# Side-chain changes in a nanobody modelled against a CHC2 zinc finger protein

The starting design was a nanobody modelled across the strands, loops and neighbouring helices of its target, a zinc finger CHC2-type domain-containing protein.

Target sequence: MSERIPQDFIDDLIERADIGEVIGRRVEIKKAGKEFKACCPFHNEKTPSFTVSPEKGFYHCFGCGAHGTALGFLMDYERLTFVEAIEEVAKMLGVKYLREKKI

Starting design: QVQLQESGGGLVQPGGSLRLSCAASGRTDSYYSMSWFRQAPGKEREFVAVAMWGFGETFYADSVQGRFTVSRDDAKNTVYLQMNSLKPEDTAVYYCAISNVIRSGRKYDYWGQGTQVTVSA

Backbone model:
């Protein structure tokens, strides 16, 4: 029997994920008030234009327009599929829901 | 399916203004973005601005900050790009694109056909 990832599980992961932690494990980010800044990992630049907002739950880059949630970041940065990105965030939060539903 | 329709392009003098529209049909997700890109002849497509539904945020490229403004009409599922103080270097085909911010990352699922903006004396 095939299972799908429930939307409420996805919404819960996004709400609970600390995007600063997710990105910070992979990119050297520097705290700037309530946000973090870095040179963008998705295009070549010398001036930091990559911003992470843990409070709002997204990142964005003023230089190339890259933006997204922690899930989107993992998909782009680590070239994960959507399911793989879900599993990574679930692992960081200690949640096993997806594994038990997967066939 | 999502269909994107751009409009509002045209010919304008330096210092003038135009307002572009990008209407999306069939899009109902809470977490999508509508972005504007532009491409001048012989150049790479470049980011201009983005409006993020669900987060209520907009962002601009440095080259247009303070001159261009993005606005939204949630009832019509439409994003506008108000372009003020236009310069010859703003001449390009302007494209809108849509992404599911949660599921697609930086991948743009659908692109419009583009609308020509020409700024000349």
């Amino acid at each position: 029997m095939s299972e799908r990832i429930p939307q409420d599980f996805i919404d819960d992961l996004i709400e609970r994920a600390d995007i600063g932690e997710v990105i910070g494990r992979r990119v050297e980010i520097k705290k700037a008030g309530k946000e973090f800044k870095a040179c963008c990992p998705f295009h070549n630049e010398k001036t930091p234009s990559f911003t992470v907002s843990p409070e709002k739950g997204f990142y964005h880059c003023f230089g190339c327009g890259a933006h997204g949630t922690a899930l989107g970041f993992l998909m782009d940065y680590e070239r994960l599929t959507f399911v793989e990105a879900i599993e990574e965030v679930a692992k960081m939060l200690g949640v096993k829901y997806l594994r038990e539903k997967k066939i | 399916q999502v269909q994107l329709q751009e409009s509002g392009g045209g010919l304008v003098q330096p210092g003038g203004s135009l307002r572009l529209s990008c209407a999306a049909s069939g899009r109902t997700d809470s977490y999508y973005s509508m972005s504007w890109f532009r491409q001048a002849p012989g150049k790479e497509r470049e980011f201009v601005a983005v409006a993020m539904w669900g987060f209520g945020e907009t962002f601009y490229a440095d080259s247009v900050q303070g001159r261009f403004t993005v606005s939204r009409d949630d009832a019509k599922n439409t994003v506008y790009l108000q372009m003020n103080s236009l310069k010859p270097e703003d001449t390009a085909v302007y494209y809108c694109a849509i992404s599911n911010v949660i599921r697609s990352g930086r991948k743009y699922d659908y692109w419009g056909q583009g609308t020509q903006v020409t700024v000349s004396a």

Binder Ser33, Val50 and Met52 surrounded target His67, while CDR2 covered target Phe58 and formed a salt bridge to target Lys56. CDR3 reached target Ile14, Asp76 and Phe82 on the helices. Numbering is sequential rather than by antibody convention. All structures and outcomes were computed, and none was confirmed by experiment. Each step modified the incumbent, the best design up to that point.

## 1. Position 59

With tyrosine in place of Phe59, predicted binding was weaker. The ring still lay against target Phe58 and His60 and also reached Phe62, so the contacts did not explain the loss. The starting design was retained.

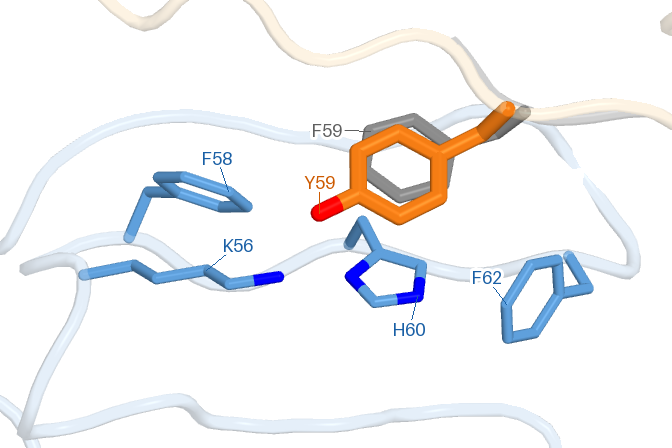
Tyrosine (orange) in place of Phe59 (gray), with target Phe58, His60 and Phe62 (blue). Throughout, dashed lines are the polar contacts of just the one model drawn; some don't hold up in repeat predictions, and the text doesn't count them.

## 2. Positions 54 and 102

Arginine in place of Gly54 and leucine in place of Ile102 improved the modelled interface, and both were kept. Arg54 formed a salt bridge with target Glu15, where glycine had lacked a stable partner. Leu102 kept target Ile14, exchanged Phe82 for Ile10 and made a main-chain hydrogen bond to Gly72, while binder Val101 engaged target Thr69. Either the charge pair or a better-seated CDR3 could have been responsible.

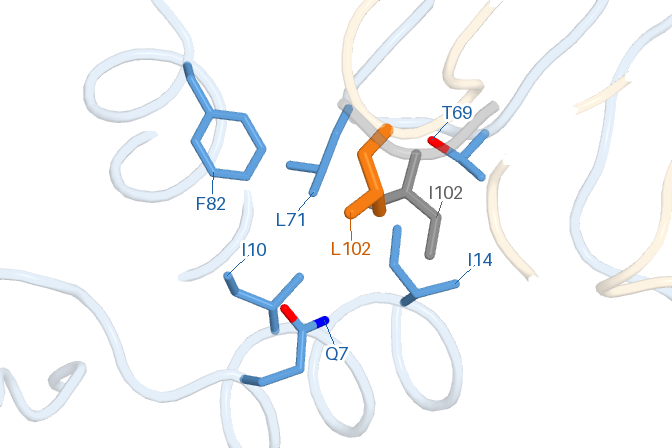
Leucine in place of Ile102, with target Ile10, Ile14 and Phe82.

## 3. Position 35

Histidine in place of Ser35 came out behind in the prediction and was dropped. It pressed against target His67, which serine had only grazed, but binder Val50 lost that residue and binder Phe47 lost target Cys64 and Gly65. The larger side chain probably crowded its neighbours.

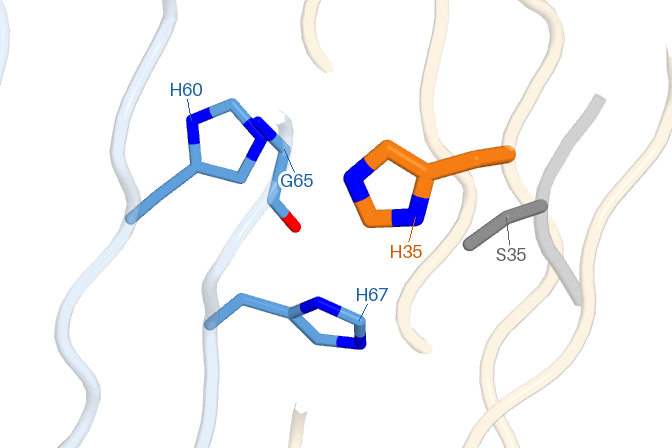
Histidine in place of Ser35, with target His60, Gly65 and His67.

## 4. Positions 31 and 101

Tryptophan in place of Tyr31, with isoleucine in place of Val101, strengthened predicted binding and gave a new incumbent. Trp31 preserved the hydrogen bond to target Asp11 and added packing against Asp11, Ile14 and Thr69; Ile101 repeated valine's contacts. The broad indole, which can donate a hydrogen bond while covering nonpolar surface, was the likelier contributor, although neither change was tested alone.

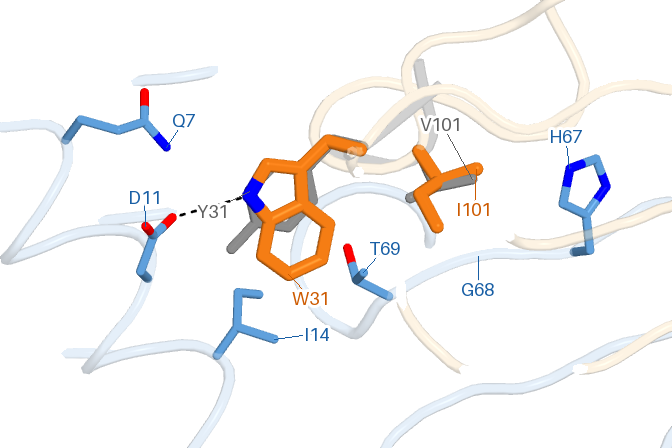
Tryptophan in place of Tyr31 and isoleucine in place of Val101, with target Asp11, Ile14 and Thr69.

## 5. Positions 57 and 59

With proline in place of Glu57 and methionine in place of Phe59, the modelled interface deteriorated sharply, and both were discarded. Proline touched target Lys56 but could not pair with its charge. Binder positions 55 and 59 also lost target Phe58, suggesting that an aromatic cluster had loosened.

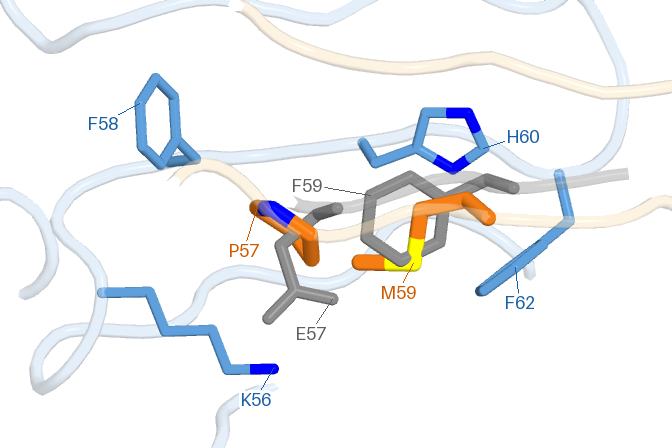
Proline in place of Glu57 and methionine in place of Phe59, with target Lys56, Phe58 and His60.

## 6. Positions 55 and 57

Leucine in place of Phe55 and tyrosine in place of Glu57 weakened predicted binding, so the incumbent stood. Leucine kept only Phe58 of a target patch that had included Lys56, Gly57 and Thr69, and tyrosine gave up the salt bridge to Lys56. A bridge gained between binder Arg54 and target Glu15 apparently did not compensate.

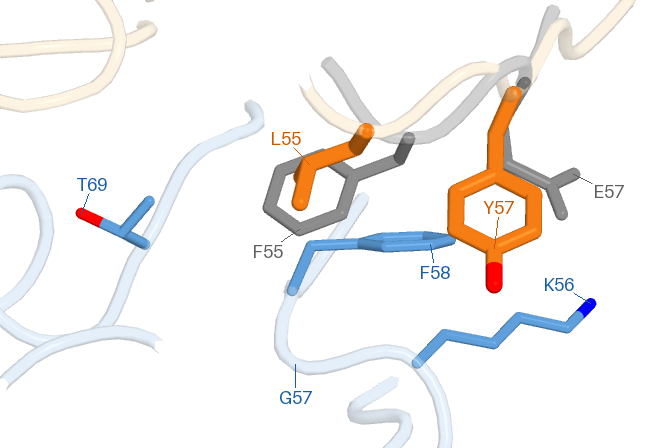
Leucine in place of Phe55 and tyrosine in place of Glu57, with target Lys56, Phe58 and Thr69.

## 7. Positions 101 and 103

Glutamine in place of both Ile101 and Arg103 fell behind in the prediction and was set aside. Gln101 retained the backbone hydrogen bond to target Thr69 but shifted its packing from Gly68 and Thr69 to His67. Gln103 kept target Met75 and lost Phe82, perhaps because it lacked arginine's reach.

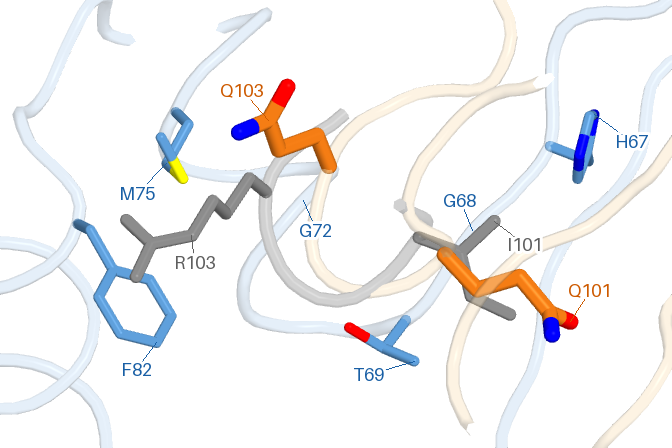
Glutamine in place of Ile101 and Arg103, with target His67, Thr69, Met75 and Phe82.

## 8. Position 106

Isoleucine in place of Arg106 came out ahead in the prediction and was carried forward. Both residues rested against target Phe42, Ala66 and Asp76, so no new contact accounted for the gain. Arginine had formed no salt bridge there, and a compact hydrophobe may have better suited this partly nonpolar patch.

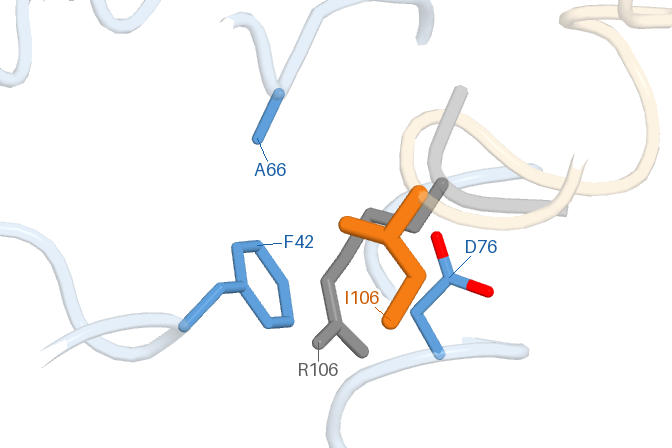
Isoleucine in place of Arg106, with target Phe42, Ala66 and Asp76.

## 9. Positions 55 and 102

Leucine in place of Phe55, now with phenylalanine in place of Leu102, made predicted binding much weaker. Leu55 again lost target Gly57 and Thr69, whereas Phe102 kept leucine's contacts and added target Phe82. Reduced CDR2 packing was a plausible cause, though strain from the bulkier residue 102 could not be excluded. Neither change was kept.

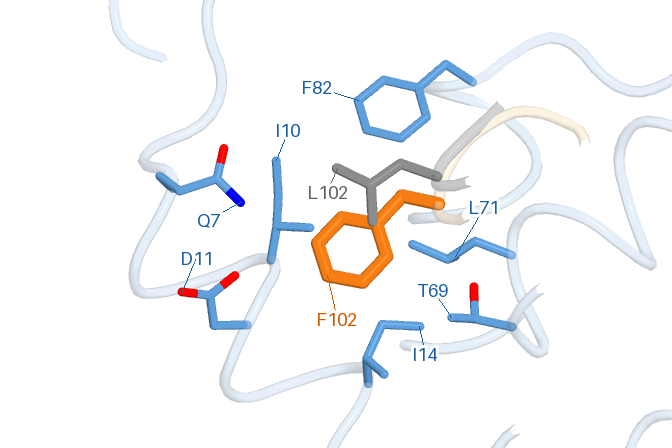
Phenylalanine in place of Leu102, with target Ile10, Ile14 and Phe82.

## 10. Positions 59 and 107

Leucine in place of Phe59 and alanine in place of Lys107 left predicted binding essentially unchanged, and the incumbent remained. Leucine still covered target Phe58 and His60 and picked up Phe62, which binder Phe47 released. Lys107 had only brushed target Asp76, so shortening it probably cost little.

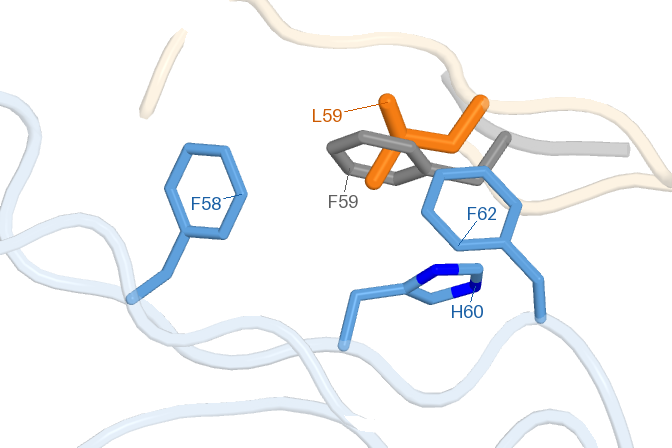
Leucine in place of Phe59, with target Phe58, His60 and Phe62.

## 11. Positions 101 and 108

With asparagine in place of Ile101 and phenylalanine in place of Tyr108, the modelled interface deteriorated, and the pair was rejected. Asn101 added hydrogen bonds to target His67 and Thr69, and the ring at 108 stayed against His67. However, binder Leu102 lost target Ile14 and its bond to Gly72, and binder Ile106 lost target Ala66. The new polar contacts may have pulled CDR3 out of position.

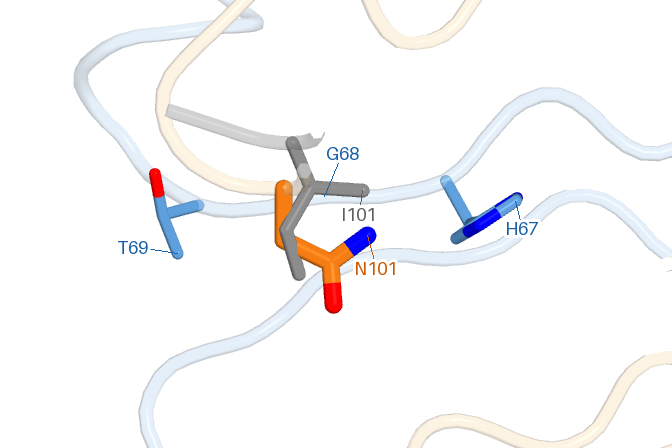
Asparagine in place of Ile101, with target His67, Gly68 and Thr69.

## 12. Positions 103 and 106

Methionine in place of Arg103 and histidine in place of Ile106 came out far behind in the prediction and were not adopted. Both kept their packing partners, and His106 added a backbone hydrogen bond to target Asp76. The cost may have arisen elsewhere, since binder Leu102 lost its bond to target Gly72 and binder Trp31 its packing against target Asp11.

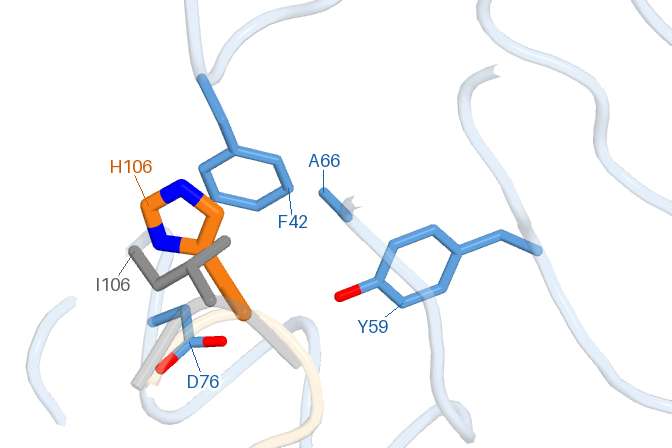
Histidine in place of Ile106, with target Phe42, Ala66 and Asp76.

## 13. Positions 55 and 106

Proline in place of Phe55 and asparagine in place of Ile106 gave weaker predicted binding, leaving the incumbent unchanged. Proline reached only target Phe58, while asparagine lost target Phe42 and gained hydrogen bonds to His67 and Asp76. Binder Ile101 and Leu102 lost their backbone bonds to target Thr69 and Gly72, again suggesting a displaced loop.

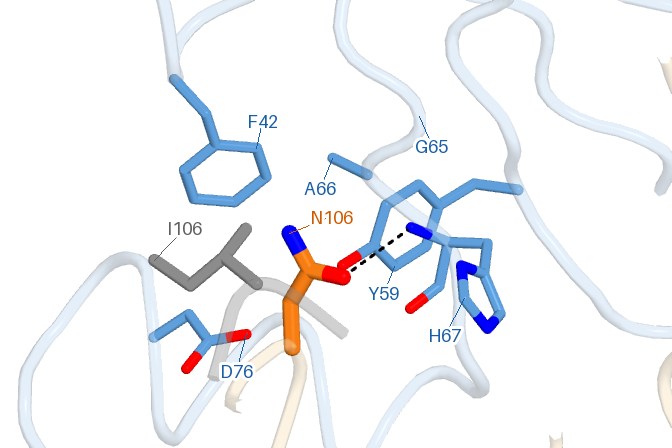
Asparagine in place of Ile106, with target Phe42, His67 and Asp76.

## 14. Positions 59 and 104

Leucine in place of Phe59, combined with proline in place of Ser104, worsened the modelled interface, and neither was retained. Proline lay against target Met75 and Asp76 but could not supply serine's hydrogen bond to Asp76, and binder Trp31 lost some packing. Because Leu59 had been tolerated with the same contacts in step 10, proline was the likelier cause.

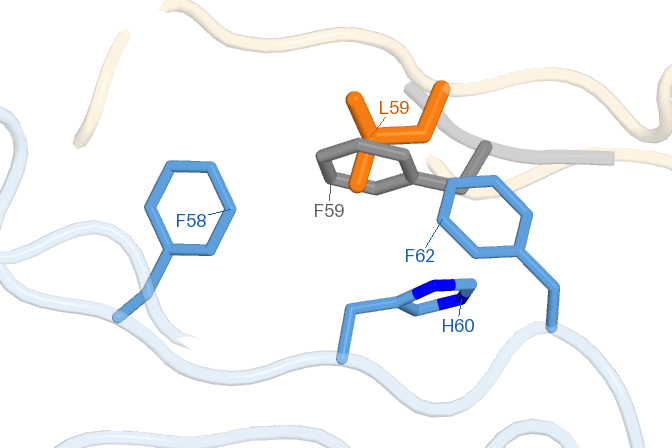
Leucine in place of Phe59, beside target Phe58, His60 and Phe62.

## 15. Positions 35 and 55

With tyrosine in place of Ser35 and glutamine in place of Phe55, predicted binding was far weaker, and the incumbent held. Gln55 made no lasting contact where phenylalanine had covered target Gly57, Phe58 and Thr69. Tyr35 hydrogen-bonded to target His67, but binder Ser33 and Tyr108 lost their packing there, recalling the apparent crowding in step 3.

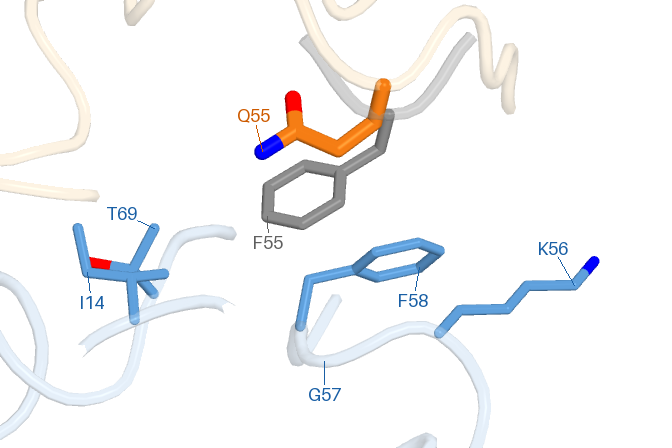
Glutamine in place of Phe55, with target Gly57, Phe58 and Thr69.

## 16. Positions 33 and 103

Asparagine in place of Ser33 and glycine in place of Arg103 greatly degraded the modelled interface and were discarded. Asn33 kept the hydrogen bond to target His67 but not the packing. Glycine lost target Phe82 and scarcely reached Met75, and its flexibility may explain why binder Ile101 lost the backbone bond to target Thr69.

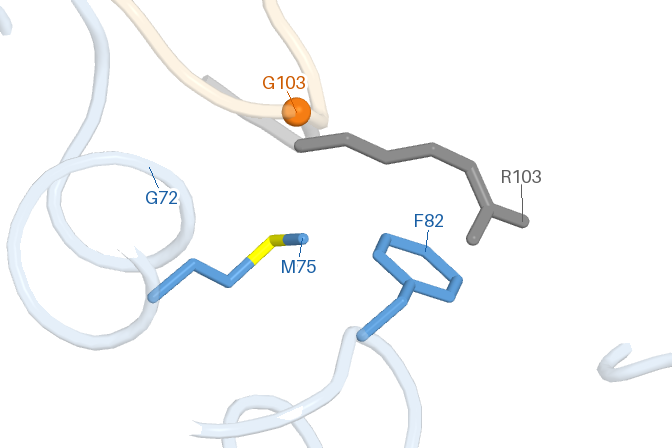
Glycine in place of Arg103, with target Gly72, Met75 and Phe82.

## The resulting design and the target's preferences

The best design was the incumbent from step 8, with far stronger predicted binding than the start and a confidently modelled interface. It carried Trp31, Arg54, Ile101, Leu102 and Ile106.

Final design: QVQLQESGGGLVQPGGSLRLSCAASGRTDSWYSMSWFRQAPGKEREFVAVAMWRFGETFYADSVQGRFTVSRDDAKNTVYLQMNSLKPEDTAVYYCAISNILRSGIKYDYWGQGTQVTVSA

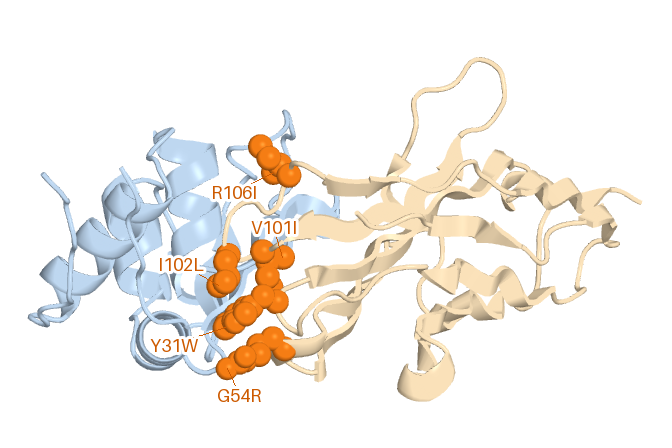
The final complex, with the target pale blue, the binder pale orange and the changed side chains as orange spheres.

Along the target's strands, the predictions favored an aromatic residue at binder position 55 and a hydrophobic one at 59 around target Phe58, with an acid at 57 facing target Lys56. Near target His67, they preferred small residues at binder positions 33 and 35.

Toward the helices, they favored tryptophan at binder position 31 and arginine at 54, whose salt bridge in the final model was to target Asp11. CDR3 fared best with branched hydrophobes at 101, 102 and 106, a long arginine at 103 across target Met75 and Phe82, and serine at 104 bonded to target Asp76. Most of these preferences were inferred from paired changes.

The predictions argued against bulk at binder position 35, removal of the ring at 55, and extra polar contacts gained at the expense of CDR3's backbone hydrogen bonds to target Thr69 and Gly72.